Fitting a nanobody to a bacteriocin immunity protein

The surface this nanobody covers is mostly helical, with an adjoining loop at one edge. It mixes exposed hydrocarbon and an aromatic ring with polar and charged side chains, and it belongs to a bacteriocin immunity protein from Lactiplantibacillus. Every structure and binding effect described here comes from computation, not from measurement.

The target sequence is: MMKQQQKLARLTTVNQLLEQLNTSVPIEKVEIRKLISQAYATINQPDSVTKRYQQIPDAINELIGQLQVMAVAKKYHFSSEQDQLIANLTTSTNKMFAHGWYGLIAMSGIGK

The starting nanobody, 112 residues long, is: EVQLVESGGGLVQAGGSLRLSCVASGITTSLNYMAWYRQPPGNERDWVATIFGGSFLYADSVKGRFTVSRDNAKNTLYLQMNSLEPEDTATYYCWDPENQIWGQGTLVTVSS

In silico complex, binder last:
Amino acid sequence: MMKQQQKLARLTTVNQLLEQLNTSVPIEKVEIRKLISQAYATINQPDSVTKRYQQIPDAINELIGQLQVMAVAKKYHFSSEQDQLIANLTTSTNKMFAHGWYGLIAMSGIGK
Amino acid sequence: EVQLVESGGGLVQAGGSLRLSCVASGITTSLNYMAWYRQPPGNERDWVATIFGGSFLYADSVKGRFTVSRDNAKNTLYLQMNSLEPEDTATYYCWDPENQIWGQGTLVTVSS
Repeated sequence: MMKQQQKLARLTTVNQLLEQLNTSVPIEKVEIRKLISQAYATINQPDSVTKRYQQIPDAINELIGQLQVMAVAKKYHFSSEQDQLIANLTTSTNKMFAHGWYGLIAMSGIGK
Repeated sequence: EVQLVESGGGLVQAGGSLRLSCVASGITTSLNYMAWYRQPPGNERDWVATIFGGSFLYADSVKGRFTVSRDNAKNTLYLQMNSLEPEDTATYYCWDPENQIWGQGTLVTVSS
């Protein structure tokens, strides 16, 4: 079992990645920033560290899925920096993902 | 050593306005990454709003009536509450997920 300290460290890492991704998106891109903010809100509810940690896979999966939909629909072109932050988010929850962010896009053959 | 202190609560008639303050001491670098919660008498804490960078999320029950803002020079987060209803009666708290701390709360009572 993970110790509470390790779960808190994982929460901190995910929060830092969400902060960096949010900062990298122009403030006028409200739809994307709202998606990132919703993931942040989900994992930072005032619950125990264990309950917050347990929400990471679902929150990040939802975020990544919605960002992929936007990329495929060409509603937003993700920069190299943003792609790396998204990949890092996927890796930070790697036990919950079969493939990384790039793998999902590459398999679809749509958008870029 | 990191502390949050809410203030600005009081008694107000329905339709009135109040502005709550949350002053952070001991320095939180994440004044951009905080939330407001409220606890109605005899109930659990309910989410009110989340600040995430330049993005703001609000509970449906307060959208259009409550606005979050901040003054980084004063290390202060604000909750402007307009068109108050008796259902808004609660103790209001700010929440810092990074440091996992609450403020002491400030009581808002809305009378008809």

Numbering runs sequentially along each chain, without an antibody scheme. Each mutant is made from, and compared with, the best design so far, called the parent.

Is predicted binding lower or higher after replacing F with A at position 52? Lower. In the parent, this CDR2 phenylalanine lies against the target's L18, E19, N22, I36, S37 and Y40. Alanine's methyl group probably leaves much of that space empty, and the mutant cannot be placed reliably on the target.

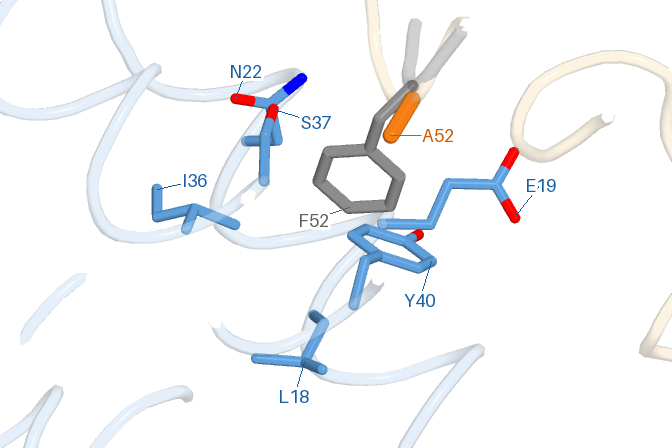
F to A at position 52 beside target L18, N22, I36 and Y40, with the old side chain gray, the new one orange and target residues blue. Dashes in these pictures mark polar contacts in a single prediction; some don't hold up in repeat predictions, and the text doesn't count them.

How would binding shift with F to H at position 52 and L to V at position 57? It is predicted to strengthen. Histidine keeps most of the old ring's neighbors and adds hydrogen bonds to the target's S37 and, through backbone, N22. Valine touches S37 as leucine does. Nearby, the binder's T50 reaches target A41, and its S55 bonds to N22. A ring that can hydrogen bond plausibly suits this partly polar patch, though this mutant cannot separate the two replacements. Both carry forward.

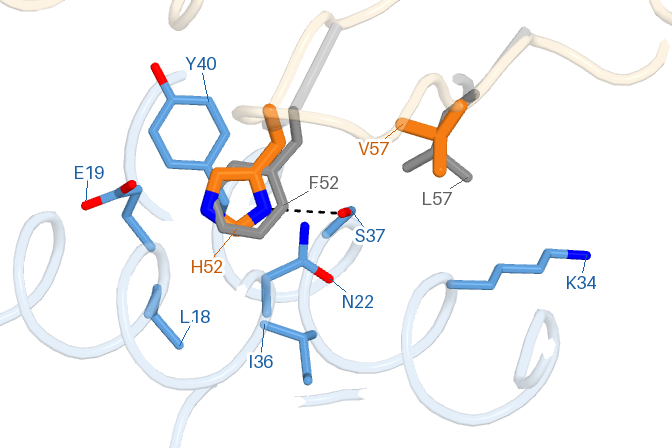
F to H at position 52 and L to V at position 57, with target L18, N22, S37 and Y40.

Is S to V at position 55 expected to enhance affinity, reduce it or leave it alone? To reduce it sharply. This CDR2 serine hydrogen bonds to the target's N22 and R33. Valine has no hydroxyl to offer these polar partners, which may be why no dependable binding arrangement emerges.

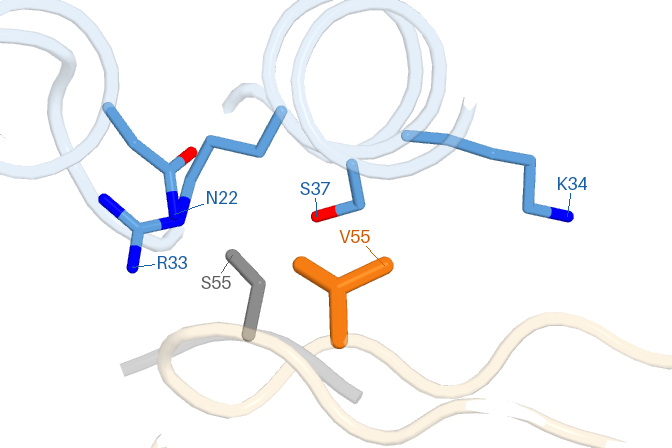
S to V at position 55, with target N22, R33, K34 and S37.

Would a mutant with T to S at position 50 and S to N at position 55 bind less well than the parent? Yes, it is predicted to. The binder's T50 rests against target Y40 and A41, and serine lacks its methyl group. Asparagine at 55 is still polar but may be too long for the bonds to N22 and R33. The mutant's placement is uncertain, and either replacement could be responsible.

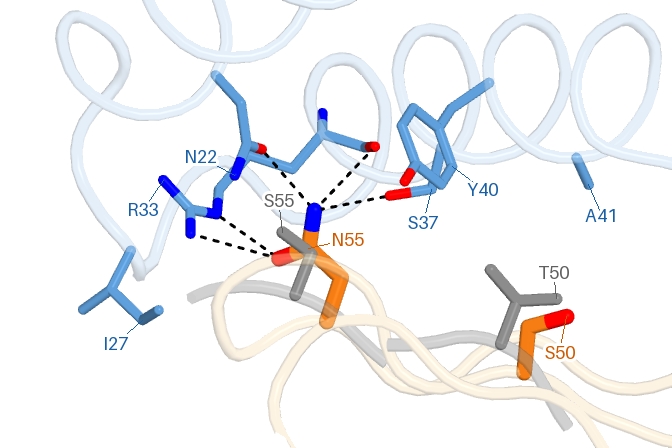
T to S at position 50 and S to N at position 55, with target N22, R33, Y40 and A41.

True or false: would Y to W at position 33 favor binding? False; the prediction is weaker binding. The CDR1 tyrosine hydrogen bonds to the target's E19 and leans on both E19 and Y40. Tryptophan's larger ring may be hard to accommodate, although the modelled complex is too uncertain to show a clash.

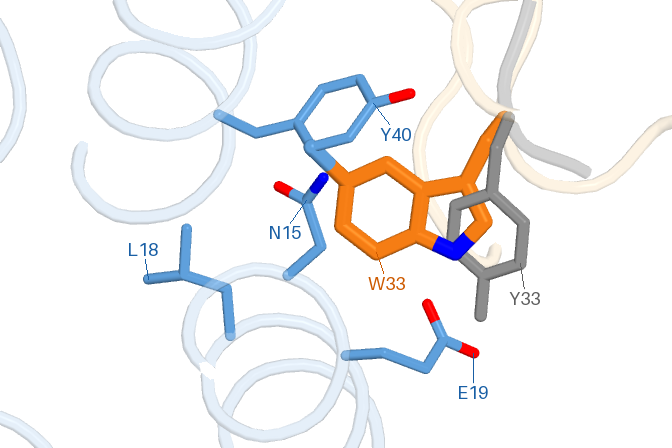
Y to W at position 33, with target N15, L18, E19 and Y40.

Does Y to L at position 33 tend to improve or spoil predicted binding? It tends to spoil it. Leucine is smaller than tyrosine, so bulk cannot be the whole story here. A purely nonpolar side chain may be a poor neighbor for the target's charged E19, but again there is no trustworthy complex to inspect.

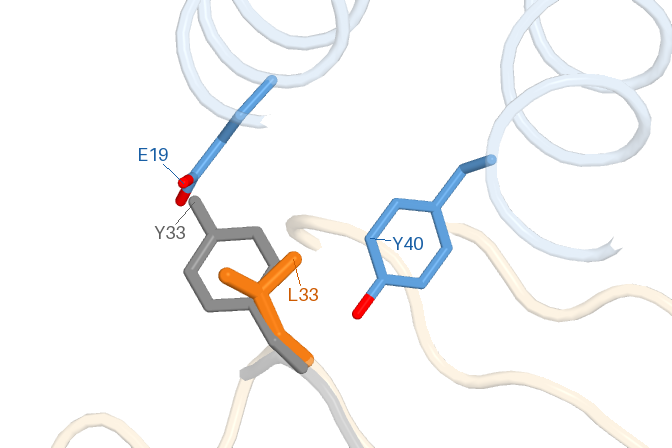
Y to L at position 33, with target E19 and Y40.

Is computed binding lower or higher after T to M at position 50? Much lower. Threonine sits compactly against the target's Y40 and A41, whereas the methionine mutant finds no convincing fit. A long side chain probably lacks room so close to the helix.

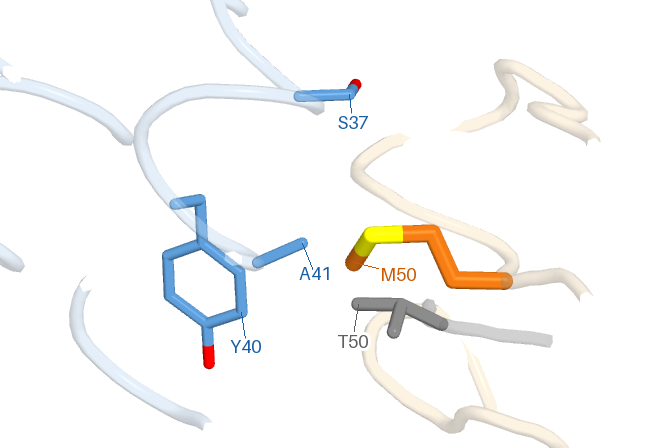
T to M at position 50, with target S37, Y40 and A41.

How would binding shift with Q to N at position 100? It is predicted to weaken. This CDR3 glutamine only grazes the target's L8, D47, V49 and R52, and asparagine is just one carbon shorter. The mutant nevertheless has no reliable placement, which such faint contacts do not explain.

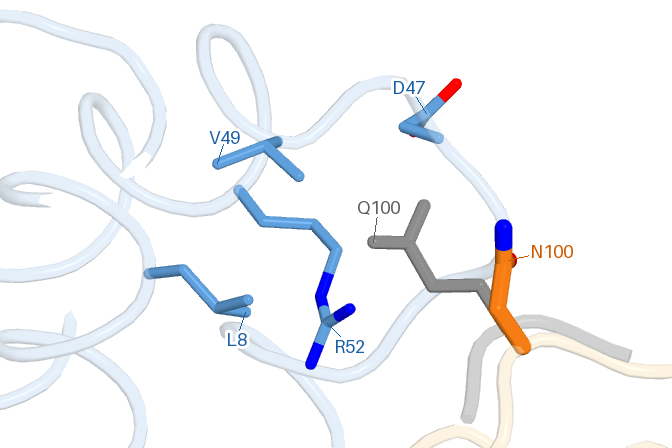
Q to N at position 100, with target L8, D47, V49 and R52.

Do Y to L at position 33 and H to Y at position 52 enhance or reduce predicted affinity? They reduce it greatly, leaving no credible complex. The leucine is already unfavorable alone, and the larger drop suggests an added cost from tyrosine. Its longer ring may crowd the space where histidine bonds to the target's N22 and S37.

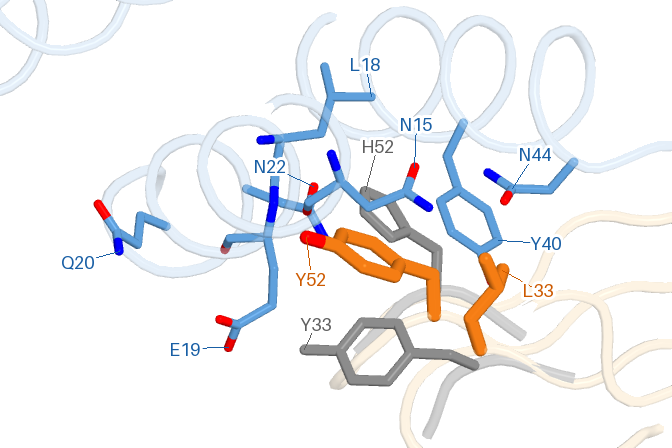
Y to L at position 33 and H to Y at position 52, laid onto the parent's pose near target L18, E19, N22 and Y40.

Would the mutant with S to T at position 55 bind less well than the parent? No, it is predicted to bind far better. Threonine keeps the hydrogen bond to the target's R33 and now nestles against R33, K34 and S37, though the bond to N22 is not seen in this model. A close approach of like charges, binder K63 and target K34, also disappears. Valine has a similar shape yet fares badly, so the advantage probably lies in adding a methyl while retaining the hydroxyl. This mutant becomes the parent.

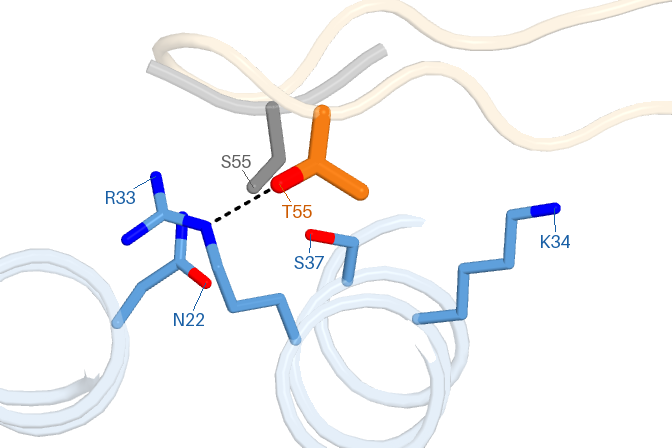
S to T at position 55, with target N22, R33, K34 and S37.

True or false: would H to Q at position 52, with Q to D at position 100, favor binding? False; together they are predicted to disfavor it strongly. Glutamine can hydrogen bond but has no ring to lay against the target's L18 and Y40. Aspartate brings a negative charge near both D47 and R52 of the target. With two replacements and no dependable structure, the cause stays open.

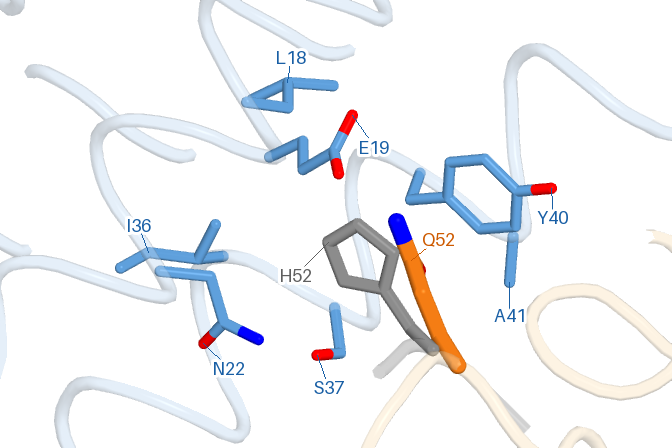
H to Q at position 52, laid onto the parent's pose near target L18, N22, S37 and Y40.

Does F to L at position 56 improve or spoil modelled binding? It tends to spoil it. Both side chains merely brush the target's K34, so the contacts offer no explanation.

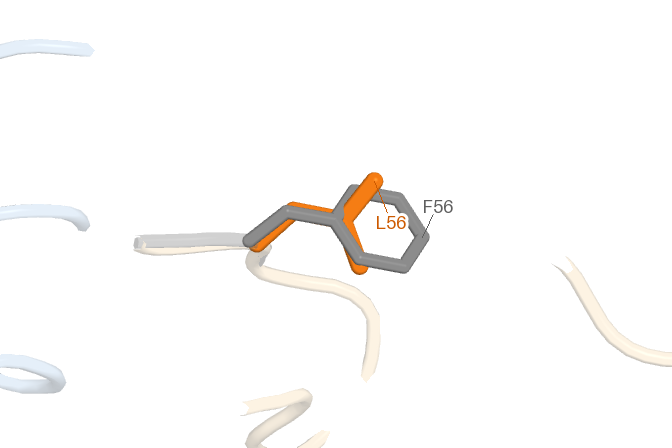
F to L at position 56, with no target residue close enough to be drawn.

Is predicted binding lower or higher after Y to N at position 33 and G to D at position 54? Higher. Asparagine stays against the target's Y40 but gives up tyrosine's contact and hydrogen bond with E19, so that bond is dispensable in this pairing. Aspartate settles against target I27, which glycine only skims. Its charge might also suit the target's nearby R33, though no salt bridge appears. Neither replacement is tested alone, and both pass into the new parent.

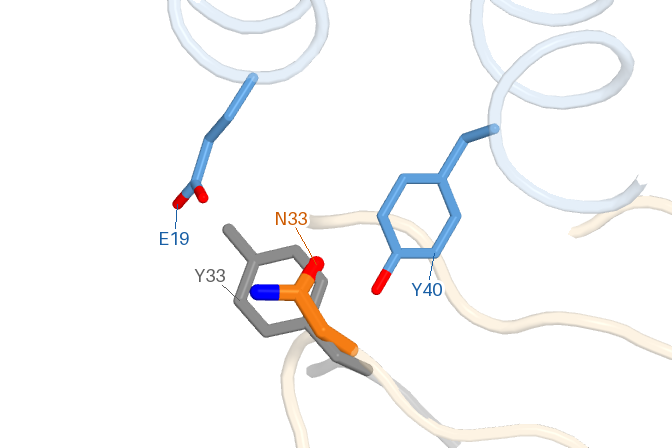
Y to N at position 33, with target E19 and Y40.

How would binding shift with H to F at position 52? It is expected to weaken. Restoring the original ring brings contact with the target's E19 and I36 but sacrifices the hydrogen bonds to N22 and S37. The binder's W47 also loses touch with target Q38 and A41, and its T50 with A41. This single replacement shows that the predictions prefer histidine here, probably because it pairs a ring with polar atoms.

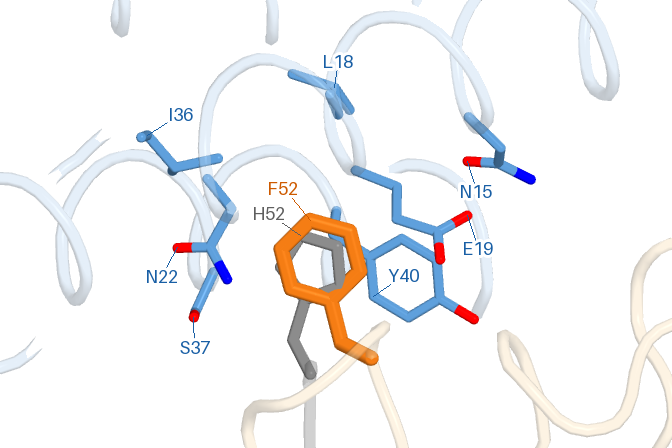
H to F at position 52, with target L18, E19, N22, I36, S37 and Y40.

Is F to T at position 56 predicted to be enhancing, reducing or neutral for affinity? About neutral, so the parent stays. Contact with the target's K34 remains marginal, and the neighboring T55 loses a hydrogen bond to target N22 that it makes in the current parent. Position 56 apparently needs no ring, and the contacts do not say why threonine is tolerated when leucine is not.

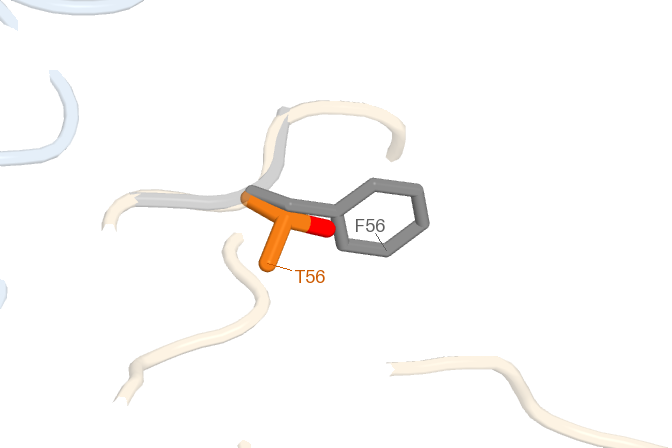
F to T at position 56, with no target residue near enough to show.

Would the mutant with T to N at position 28 bind less well than the parent? No, about as well in the prediction. Neither side chain at this CDR1 position makes lasting contact with the target, which fits the lack of effect. The replacement is not kept.

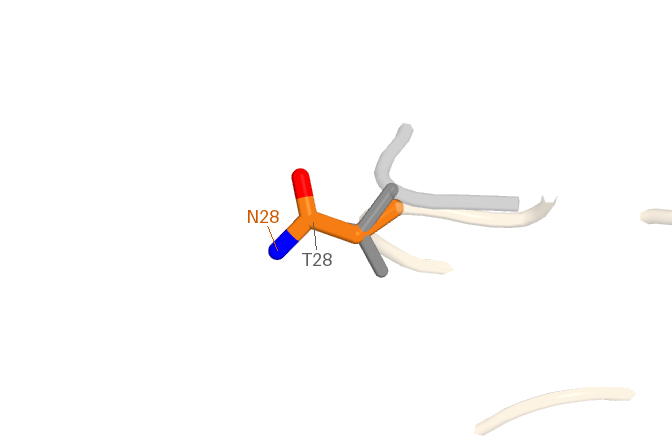
T to N at position 28, with no target residue within drawing range.

True or false: would W to S at position 95, with P to W at position 97, favor binding? False; computed binding weakens. In the parent's CDR3, W95 hydrogen bonds to the backbone of target N44 and covers Q45 and P46, while P97 touches N44. Serine loses that hold. The new tryptophan reaches target T12, N15 and Y40, hydrogen bonding to Y40. The binder's Y37 trades its contact with P46 for hydrogen bonds to R52 and the backbone of N44 and Q45, and its W47 leaves Q38 and A41. The new bonds seem not to repay the lost packing.

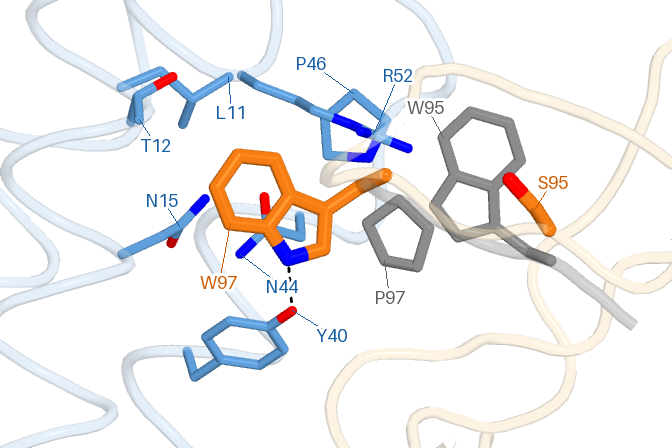
W to S at position 95 and P to W at position 97, with target T12, N15, Y40, N44 and P46.

Do T to N at position 28 and F to T at position 56 together improve or spoil predicted binding? They seem to do neither, just as they do separately. Position 28 stays off the target and position 56 still only skirts K34. The binder's W47 loses its contact with target Q38 at no evident cost, and the parent is retained.

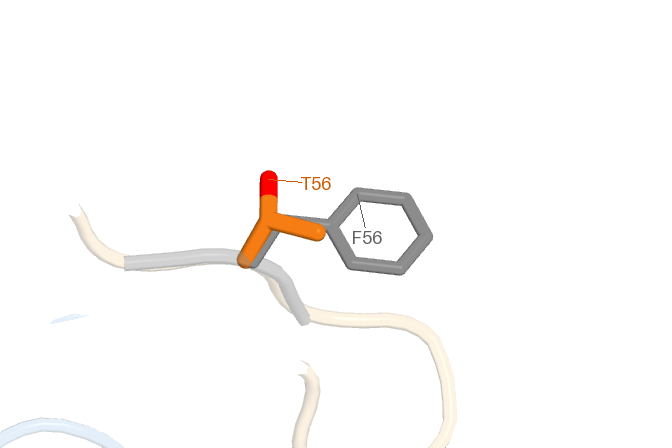
F to T at position 56, with no target residue close enough to appear.

Is predicted binding lower or higher after N to I at position 33 and P to A at position 97? Far lower, with no reliable complex. The parent's N33 and P97 touch target Y40 and N44, respectively. Isoleucine puts another nonpolar side chain where leucine fares poorly, and alanine may loosen CDR3 by removing proline's rigid ring. Their separate effects are unknown.

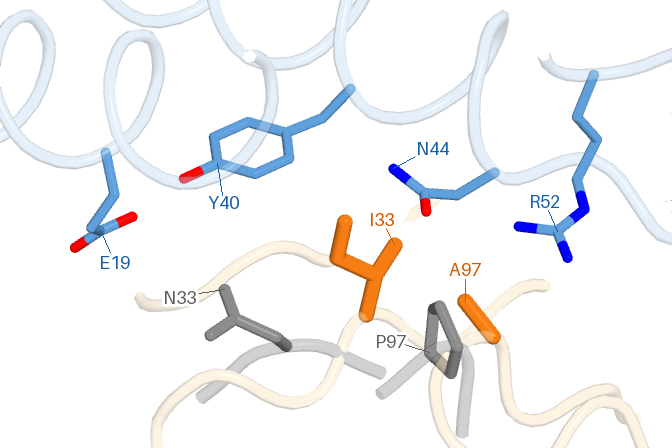
N to I at position 33 and P to A at position 97, with target E19, Y40, N44 and R52.

The best design overall carries five replacements: Y to N at position 33, F to H at 52, G to D at 54, S to T at 55 and L to V at 57. It is predicted to bind far better than the starting nanobody, with moderate confidence in the modelled interface.

Its sequence is: EVQLVESGGGLVQAGGSLRLSCVASGITTSLNNMAWYRQPPGNERDWVATIHGDTFVYADSVKGRFTVSRDNAKNTLYLQMNSLEPEDTATYYCWDPENQIWGQGTLVTVSS

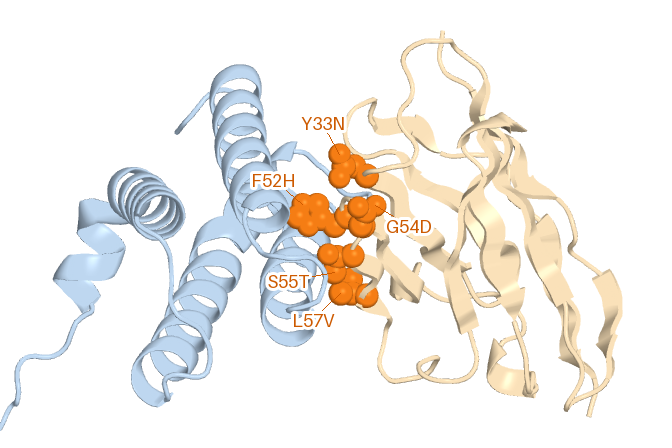
The final complex, with the target pale blue, the binder pale orange and the side chains that differ from the start as orange spheres.

On this target, the predictions favor a CDR2 whose side chains both fit closely and hydrogen bond. Histidine at binder position 52 lies against target L18 and Y40 while bonding to N22 and S37. Threonine at 55 offers a hydroxyl to N22 and R33 and snug contact along R33, K34 and S37. A compact threonine suits position 50, beside Y40 and A41. Asparagine at 33 with aspartate at 54 is favored as a pair, and valine at 57 is supported only alongside the histidine.

Around that center, the favored design keeps W95 and P97 against the target's loop at N44, Y37 and W102 against P46, and W47 against Q38 and A41, though these framework residues are never varied. The predictions argue against alanine or phenylalanine at 52, valine at 55, methionine at 50, and leucine or tryptophan at 33. Positions 28 and 56 offer no predicted gain among the replacements tried, and light contact is no guarantee of freedom, since leucine at 56 and asparagine at 100 both lower computed binding.